# Substitution analysis of an antibody Fv against a barstar-superfamily protein

## The starting design and how it sat

The target was a barstar (barnase inhibitor) superfamily protein from Rhodobacterales; the sequence used may be one domain of it. Barstar itself is known as the intracellular inhibitor of the ribonuclease barnase. The binder was an antibody Fv, a paired heavy-chain and light-chain variable domain. Residues are numbered sequentially along each chain as shown.

Target sequence: MLRKVAIDCLAIQDWETFHDAFEQAFGFPGWYGRNLNAWIDCMTHLDEDGMSDFKALPDEIVILELSNANELKRIAPDILTATLEMTAFCNWRRAERGDPPLLLVSCYA

Starting design: VH: QVQLVQSGAEVKKPGSSVKVSCKASGGTLSDSTISWVRQAPGQGLEWMGGIIPKYGEANYAQKFQGRVTITADESTSTAYMELSSLRSEDTAVYYCAREDKKLFGALDIWGQGTMVTVSS VL: DIQMTQSPSTLSASVGDRVTITCRASRDIRNYLAWYQQKPGKAPKLLIYLADTLQSGVPSRFSGSGSGTEFTLTISSLQPDDFATYYCQQDLMRDELTFGGGTKVEIK

In silico complex, binder last:
């Protein structure tokens, strides 16, 4: 019950391209605001209808595979750190409302 | 308990700018989202924008895009909102407000408000 | 953005009355709705988040309900301290937070 989504970190050099990469990978809604609070909201709700094109099924955990994370660490280490922190925050928000964790991160940096 | 303390009231002329400060006491801003909300006399609440101080990432309501700048200084636990090209209709009380991590965008702590009056 | 419509805009009531305030969203916001109370000259105060969860320290006579596009705030037995203006706010997508127009609760 693991569902892998790959993010090629070579495509990420700044916050603009960060949003491009995730919007493309998950199909964020057309009203996606391209800010970090919007990212957190979308990633928190990947198991809900009507949010993103991607939908996690019941009992699925989404493995976020950050390929080439070593290059992101070199070029924009603050973006890599923020990605890890915000992913953990999404799971924490879910726990506070009584929901199971949804996201795991896999990266080699 | 965290409290948000804002800078004092200001009187400004049309065409000028105002910068309102919002300082956290009894805590830090780094793990919060700080929003700026204004209220014209006798009117409702209007969101202007917000910032995640930890990441320095700000976003703005479309109505204020290009006129508002929101910043934060983690070392002083202070957020700032600057509104430029002031008009008389910008006369309002300006609030800062914090989102607690568990409240999913709800604003649990509000500053006392800063009255900004724009008149000739 | 997501438009929030409150009704009524003004409501007259007596102490002890049951008061109901309605908030409608222009799109499905699930349960991501907050309610605020504001008294003249004061900052708003959070009452309810996630549509139905009371903020710490809020009296149990306040309750919220609803999901999707229709939400209500109920005061089961109005007290003198409850004469104020109430606002709803959507927090599903925070790229453009939006508030309802407010409901003023006045002494009848």
């Amino acid at each position: 019950m693991l569902r892998k989504v790959a993010i090629d970190c070579l495509a990420i050099q700044d916050w603009e391209t960060f949003h491009d990469a995730f919007e493309q990978a998950f199909g964020f809604p057309g009203w996606y605001g391209r800010n970090l609070n919007a990212w957190i909201d979308c990633m928190t709700h990947l198991d809900e209808d009507g949010m993103s094109d991607f939908k996690a099924l019941p009992d699925e955990i989404v493995i976020l595979e950050l390929s080439n994370a070593n290059e992101l660490k070199r070029i924009a280490p603050d973006i890599l750190t923020a990605t890890l922190e915000m992913t953990a925050f999404c799971n924490w928000r879910r726990a506070e409302r009584g929901d199971p964790p949804l996201l795991l991160v896999s990266c080699y940096a | 308990q965290v409290q948000l303390v804002q800078s004092g009231a200001e009187v400004k002329k049309p065409g000028s700018s105002v910068k309102v400060s919002c300082k956290a006491s009894g805590g830090t801003l780094s793990d919060s989202t700080i929003s700026w909300v204004r209220q014209a006399p006798g009117q409702g609440l209007e969101w202007m924008g917000g910032i995640i101080p930890k990441y320095g990432e700000a976003n703005y309501a479309q109505k204020f895009q290009g006129r508002v700048t929101i910043t934060a200084d983690e070392s002083t636990s202070t957020a700032y909102m600057e509104l430029s090209s002031l008009r008389s209709e910008d006369t309002a009380v300006y609030y800062c407000a914090r989102e607690d991590k568990k409240l999913f965008g709800a604003l649990d702590i509000w500053g006392q408000g800063t009255m900004v009056t724009v008149s000739s | 953005d997501i438009q929030m419509t409150q009704s009524p805009s003004t409501l007259s009531a007596s102490v002890g009355d049951r008061v109901t305030i309605t908030c409608r969203a222009s799109r499905d916001i699930r349960n991501y709705l907050a309610w605020y109370q504001q008294k003249p000259g004061k900052a708003p105060k959070l009452l309810i988040y996630l549509a139905d969860t009371l903020q710490s320290g809020v009296p149990s006579r306040f309750s919220g309900s609803g999901s999707g596009t229709e939400f209500t705030l109920t005061i089961s037995s109005l007290q003198p301290d409850d004469f104020a203006t109430y606002y709803c706010q959507q927090d599903l997508m925070r790229d453009e937070l939006t508030f309802g127009g407010g409901t003023k609760v006045e002494i009848k």

Every structure and every binding effect described here was computed, not measured, and whether any of these designs binds in reality is unknown.

The starting Fv was modelled across helical and loop surfaces of the target. On the heavy chain, Tyr55 lay against target Leu36, Ala82 and Met86 and hydrogen-bonded to Glu85, which also formed a salt bridge with Lys54. Glu57 hydrogen-bonded to the backbone of target Leu36, and Thr33 to the side chain of Asn37. Lys101, Lys102 and Phe104 covered a patch containing target Phe89, Trp92, Arg93 and Glu96.

On the light chain, Arg30 formed a salt bridge with target Glu48, and Arg94 paired with Asp41 while sitting near the like-charged Arg93. Tyr32 reached target His45 and Arg97. Leu92 and Met93 contacted Met51 and Trp31, respectively.

Each step below was compared with the parent, the best-predicted design up to that point.

## Step 1: light-chain Y32L

This substitution replaced light-chain Tyr32, which hydrogen-bonded to target His45 and Arg97 and lay against His45. Predicted binding was essentially unchanged, and the starting design remained the parent. Leu32 came only marginally near His45 and Arg97. Elsewhere, heavy-chain Asn59 gained a hydrogen bond to target Asn37, while heavy-chain Thr33 lost its own. Such small rearrangements may have offset the lost polar contacts.

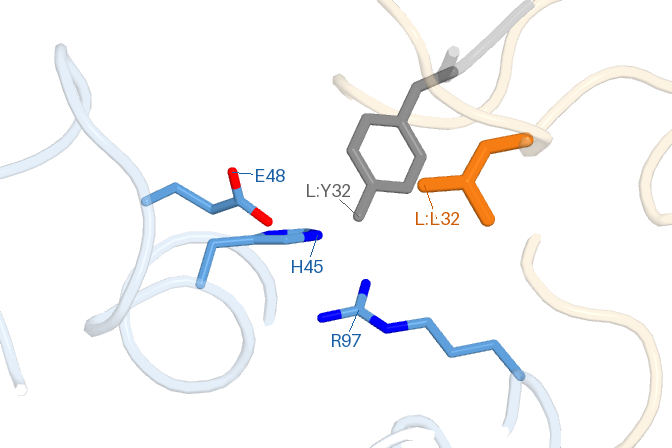
Close-up of light-chain Y32L with target His45, Glu48 and Arg97; the old side chain is gray, the new one orange and the target's residues blue. The close-ups each come from a single predicted structure, whose polar contacts are dashed; the description keeps to bonds found in a majority of the models.

## Step 2: heavy-chain K101F

Heavy-chain Lys101 had rested against target Phe89 and Trp92 before this substitution. The exchange for phenylalanine left predicted binding about level, so the parent was retained. Phe101 touched Phe89 and Arg93, and its backbone hydrogen-bonded to Arg93, but contact with Trp92 was lost. The aromatic ring probably exchanged one set of contacts for another of similar value.

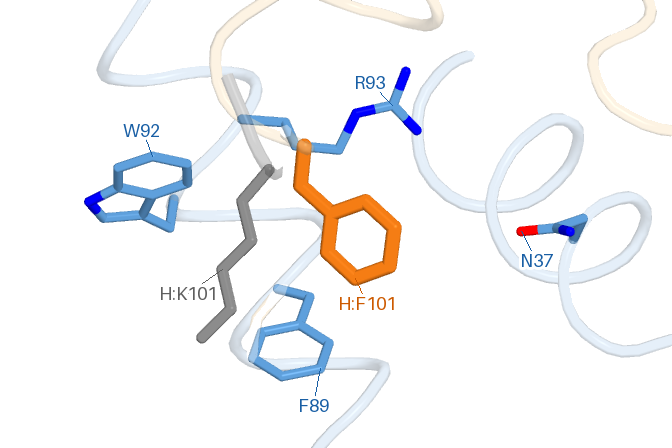
Close-up of heavy-chain K101F with target Asn37, Phe89, Trp92 and Arg93.

## Step 3: heavy-chain F104P

Here proline replaced heavy-chain Phe104, whose contact was with target Arg93. Predicted binding became far stronger, and the variant became the new parent. The modelled pose shifted, and Pro104 met Phe89, Arg93 and Glu96. Light-chain Arg30 gained a salt bridge with target Asp99, whereas heavy-chain Ile52 lost contact with Leu36. The smaller residue may have allowed a better overall fit, although the contacts alone do not account for so large a gain.

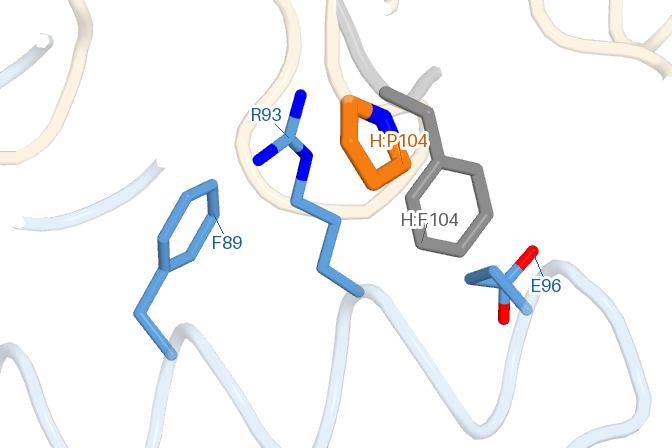
Close-up of heavy-chain F104P with target Phe89, Arg93 and Glu96, the old binder laid onto the new pose.

## Step 4: heavy-chain N59S + P104F

Two heavy-chain substitutions were made together. Asn59 had touched target Asn35 and Asn37, with a hydrogen bond to Asn37; Pro104 had touched Phe89, Arg93 and Glu96. The pair was predicted to bind far more weakly, and the parent carried forward without it. Ser59 kept only the Asn35 contact, and Phe104 only that with Arg93. On the light chain, Leu92 lost its backbone hydrogen bond to target Arg93. Step 3 had shown that phenylalanine at 104 was much less favorable than proline, so P104F probably explains much of the drop; the share due to N59S was not isolated.

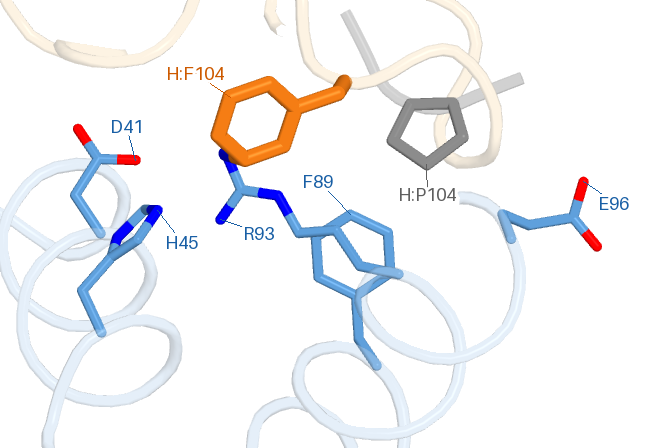
Close-up of heavy-chain P104F with target Asp41, His45, Phe89, Arg93 and Glu96.

## Step 5: light-chain R94L

Light-chain Arg94 contacted target Asn37, Asp41, Phe89 and Arg93 in the parent. It hydrogen-bonded to Asn37 through its side chain and to Asp41 through its backbone, and its positive charge lay close to that of Arg93. With leucine in its place, predicted binding was far stronger, and R94L joined the parent. Leu94 still touched Asn37 and Arg93 and kept the backbone hydrogen bond to Asp41. Relief of charge repulsion near Arg93 is a plausible reason.

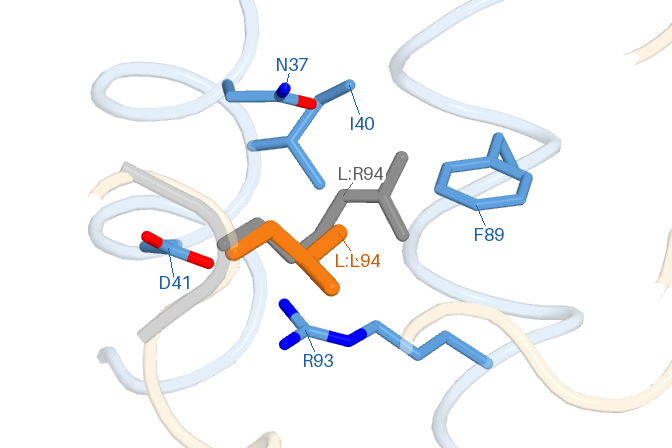
Close-up of light-chain R94L with target Asn37, Ile40, Asp41, Phe89 and Arg93.

## Step 6: light-chain Y32E

Position 32 of the light chain was substituted again, now with glutamate. Tyr32 lay against target His45 and Arg97 in this parent. Weaker binding was predicted, and the substitution was not kept. Glu32 formed a salt bridge with Arg97 but no longer touched His45. Placing a charge here may have cost more than the new salt bridge repaid.

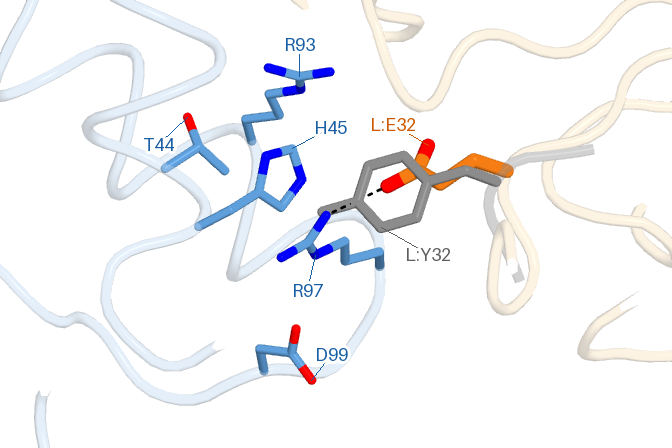
Close-up of light-chain Y32E with target Thr44, His45, Arg93, Arg97 and Asp99.

## Step 7: light-chain L50I + L92Y

This step combined two light-chain substitutions. Leu50 touched target Arg97; Leu92 touched His45, and its backbone hydrogen-bonded to His45 and Arg93. Together they gave stronger predicted binding, and both entered the parent. Ile50 and Tyr92 preserved the listed contacts of the residues they replaced. Nearby, light-chain Tyr32 gained contact with Arg93, while Asn31 lost a backbone hydrogen bond to Arg97. The contacts do not explain the improvement, and it cannot be assigned to either substitution alone.

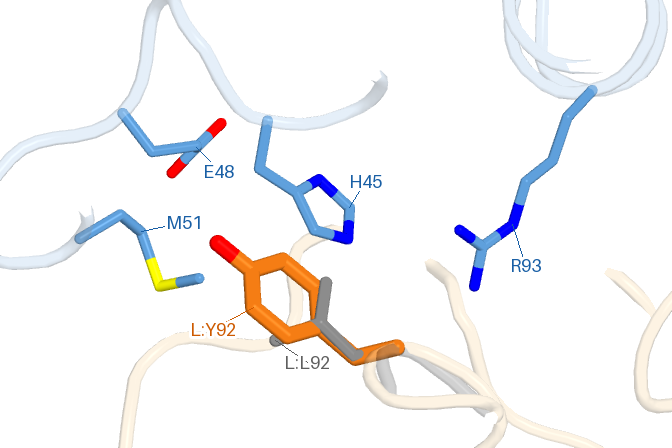
Close-up of light-chain L92Y with target His45, Glu48, Met51 and Arg93.

## Step 8: light-chain D95N

Light-chain Asp95 hydrogen-bonded to target Asn35, touched Ala38 and made a backbone hydrogen bond to Asp41. Its replacement by asparagine made no appreciable difference to predicted binding, and the parent stood. Asn95 reproduced all of these contacts, which suggests that the negative charge was not essential.

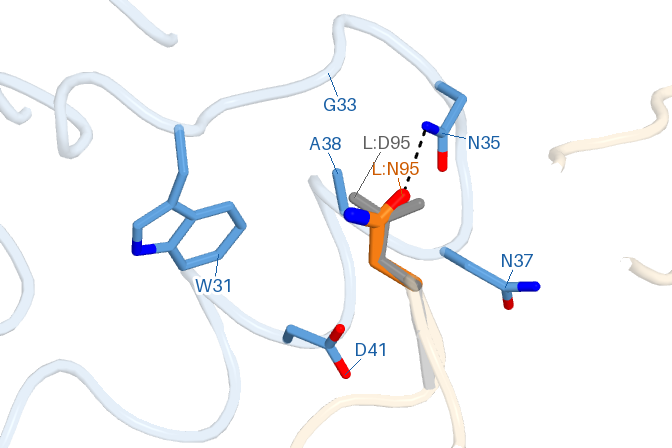
Close-up of light-chain D95N with target Trp31, Gly33, Asn35, Asn37, Ala38 and Asp41.

## Step 9: light-chain Y92T

Threonine was substituted for light-chain Tyr92, which lay against target His45 and made backbone hydrogen bonds to His45 and Arg93. Predicted binding was far weaker, and the parent kept its tyrosine. The variant had no reliable modelled placement, so its contacts cannot be read. Threonine's small side chain probably could not replace the bulk of tyrosine beside His45.

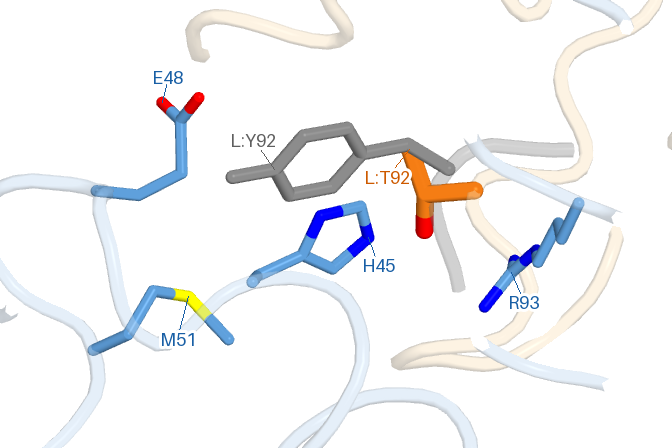
Close-up of light-chain Y92T with target His45, Glu48, Met51 and Arg93, the variant laid onto the earlier design's pose.

## Step 10: light-chain R27K

Light-chain Arg27 sat at the edge of the interface, only loosely near target Glu48, Asp49, Gly50 and Met51. Lysine in its place gave practically the same predicted binding, and the parent did not change. Lys27 came near Met51 alone. Both residues are positively charged, and neither was closely engaged, which fits the small effect.

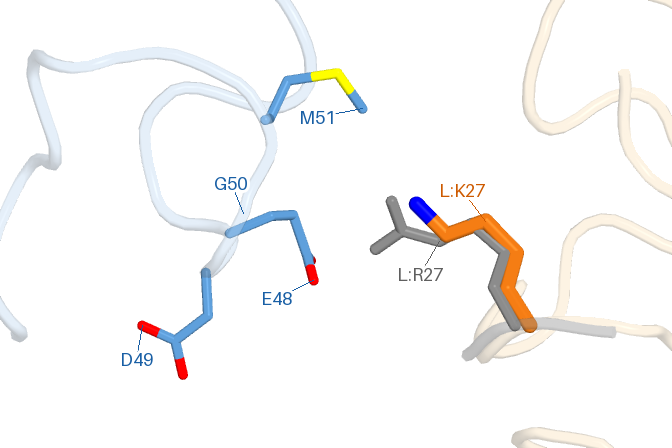
Close-up of light-chain R27K with target Glu48, Asp49, Gly50 and Met51.

## Step 11: light-chain Y92F

Light-chain Tyr92 was replaced again, this time by phenylalanine; the tyrosine's contacts with target His45 and Arg93 were as in step 9. The prediction was on a par with the parent, which was kept. Phe92 retained both backbone hydrogen bonds and touched Glu48 and Met51 as well as His45. The aromatic ring therefore seems to matter more than the hydroxyl.

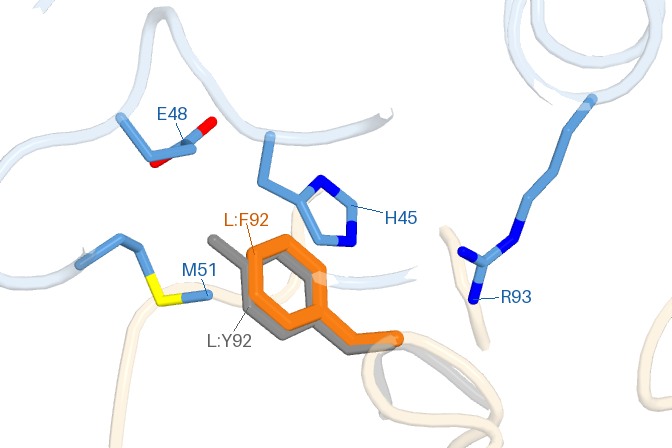
Close-up of light-chain Y92F with target His45, Glu48, Met51 and Arg93.

## Step 12: heavy-chain I52F

Heavy-chain Ile52 had only marginal contact with target Leu36 and Asn37. Phenylalanine brought no clear change in predicted binding, and the parent was left as it stood. Phe52 made fuller contact with both residues and also reached Ile40. Extra hydrophobic contact here apparently added little.

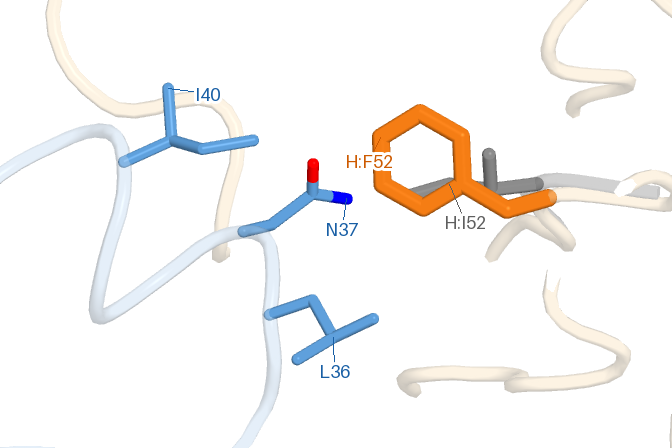
Close-up of heavy-chain I52F with target Leu36, Asn37 and Ile40.

## Step 13: light-chain D91K

The residue replaced was light-chain Asp91, which formed a salt bridge with target Arg97 and a backbone hydrogen bond to Arg93. Lysine was predicted to weaken binding greatly, and the parent retained Asp91. No trustworthy placement was obtained for the variant. The likely cause is charge reversal: a salt bridge was removed and a positive charge introduced near arginines.

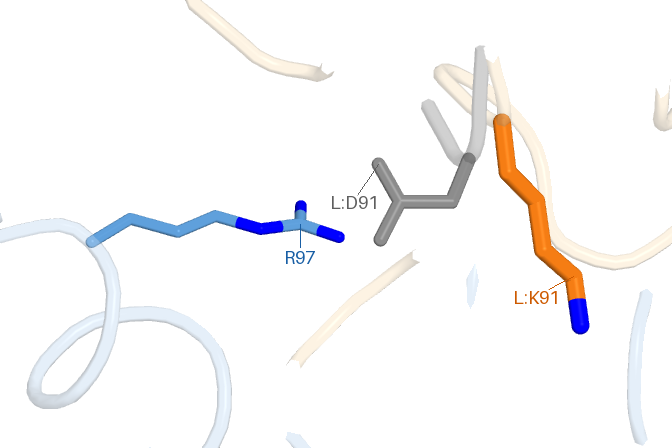
Close-up of light-chain D91K with target Arg97.

## Step 14: light-chain D95E

Glutamate was placed at light-chain position 95, where Asp95 contacted target Asn35, Ala38 and Asp41 as in step 8. Predicted binding stayed level, and the substitution was not carried forward. Glu95 kept those contacts and added Asn37, but its charge lay near that of Asp41. The added contact and the repulsion may have balanced.

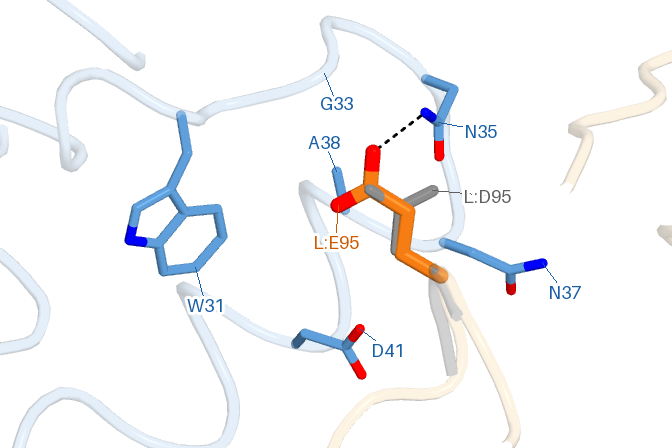
Close-up of light-chain D95E with target Trp31, Gly33, Asn35, Asn37, Ala38 and Asp41.

## Step 15: heavy-chain K102S

Heavy-chain Lys102 rested against target Trp92 before serine took its place. The two designs were predicted to bind about equally well, and the parent was kept. Ser102 made a backbone hydrogen bond to Trp92, which may have compensated for the shorter side chain.

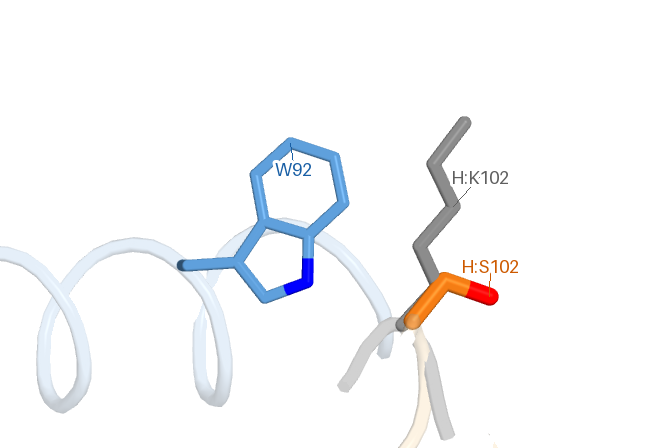
Close-up of heavy-chain K102S with target Trp92.

## Step 16: light-chain Y32E in the later parent

The substitution from step 6 was repeated in the parent now carrying Ile50 and Tyr92. Light-chain Tyr32 touched target His45, Arg93 and Arg97. Predicted binding was again weaker, and Tyr32 stayed. Glu32 regained the salt bridge with Arg97 but lost contact with His45 and Arg93, consistent with the charge penalty inferred earlier.

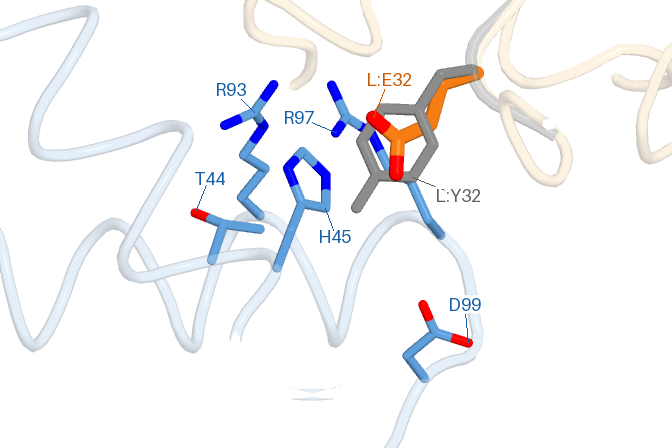
Close-up of light-chain Y32E in the later parent with target Thr44, His45, Arg93, Arg97 and Asp99.

## Step 17: heavy-chain K102A

Alanine replaced heavy-chain Lys102, which again lay against target Trp92. Predicted binding was much the same, and the parent remained in place. Ala102 was only loosely near Trp92 and Glu96, suggesting that the long, charged side chain contributed little.

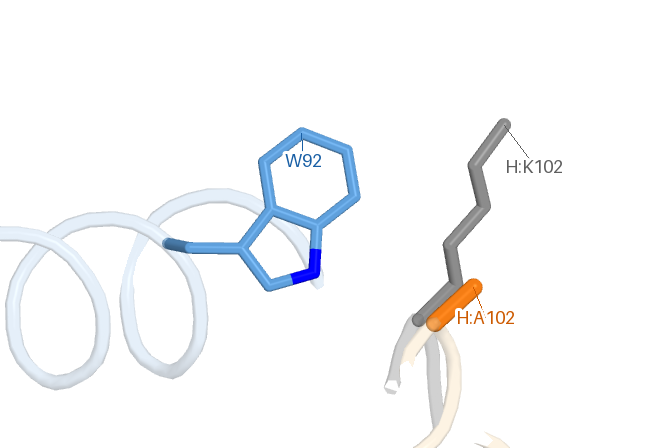
Close-up of heavy-chain K102A with target Trp92.

## The final design

The best-predicted design was the parent established at step 7. It carried heavy-chain F104P and light-chain R94L, L50I and L92Y, and its predicted binding was far stronger than that of the starting design.

Final design: VH: QVQLVQSGAEVKKPGSSVKVSCKASGGTLSDSTISWVRQAPGQGLEWMGGIIPKYGEANYAQKFQGRVTITADESTSTAYMELSSLRSEDTAVYYCAREDKKLPGALDIWGQGTMVTVSS VL: DIQMTQSPSTLSASVGDRVTITCRASRDIRNYLAWYQQKPGKAPKLLIYIADTLQSGVPSRFSGSGSGTEFTLTISSLQPDDFATYYCQQDYMLDELTFGGGTKVEIK

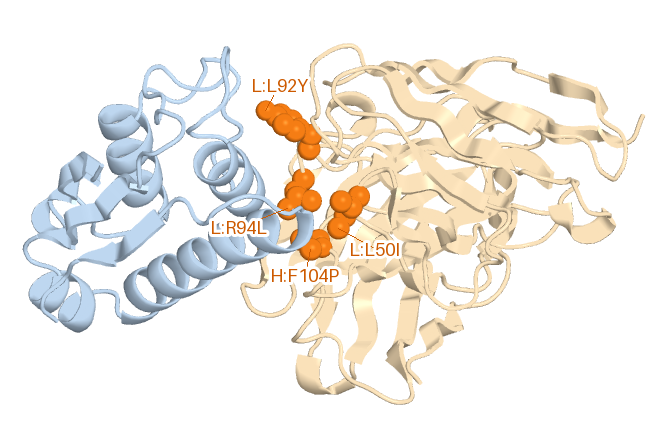
The whole final complex, with the target pale blue, the binder pale orange and the side chains that differ from the start shown as orange spheres.

## What this target wants from a binder

The predictions favored a compact proline at heavy-chain 104, beside target Phe89; phenylalanine there was much less favorable. Around target Arg93 and Arg97, they favored avoiding added positive charge. Leucine outperformed arginine at light-chain 94, and Asp91 was strongly preferred to lysine.

Negative charge was not a general remedy, however. At light-chain 32, glutamate was worse than tyrosine in two parents despite its salt bridge with Arg97. Leucine matched tyrosine there, but only in the starting pose. At light-chain 92, next to target His45, an aromatic residue was favored: tyrosine and phenylalanine were equivalent, while threonine was much worse. The gain from leucine to tyrosine came together with L50I and remains unassigned.

Other positions were tolerant. Light-chain 95 accepted aspartate, asparagine or glutamate; light-chain 27 accepted arginine or lysine; heavy-chain 102 accepted lysine, serine or alanine; and heavy-chain 52 accepted isoleucine or phenylalanine. Lysine and phenylalanine were also equivalent at heavy-chain 101, though only in the starting pose.

The final model retained salt bridges from heavy-chain Lys54 to target Glu85 and from light-chain Arg30 to Asp47, Glu48 and Asp99. These pairings suit the acidic parts of the surface, but neither position was varied, so keeping them is a reasonable default rather than a tested lesson. Heavy-chain Asn59 also merits caution, since serine was tried there only alongside P104F.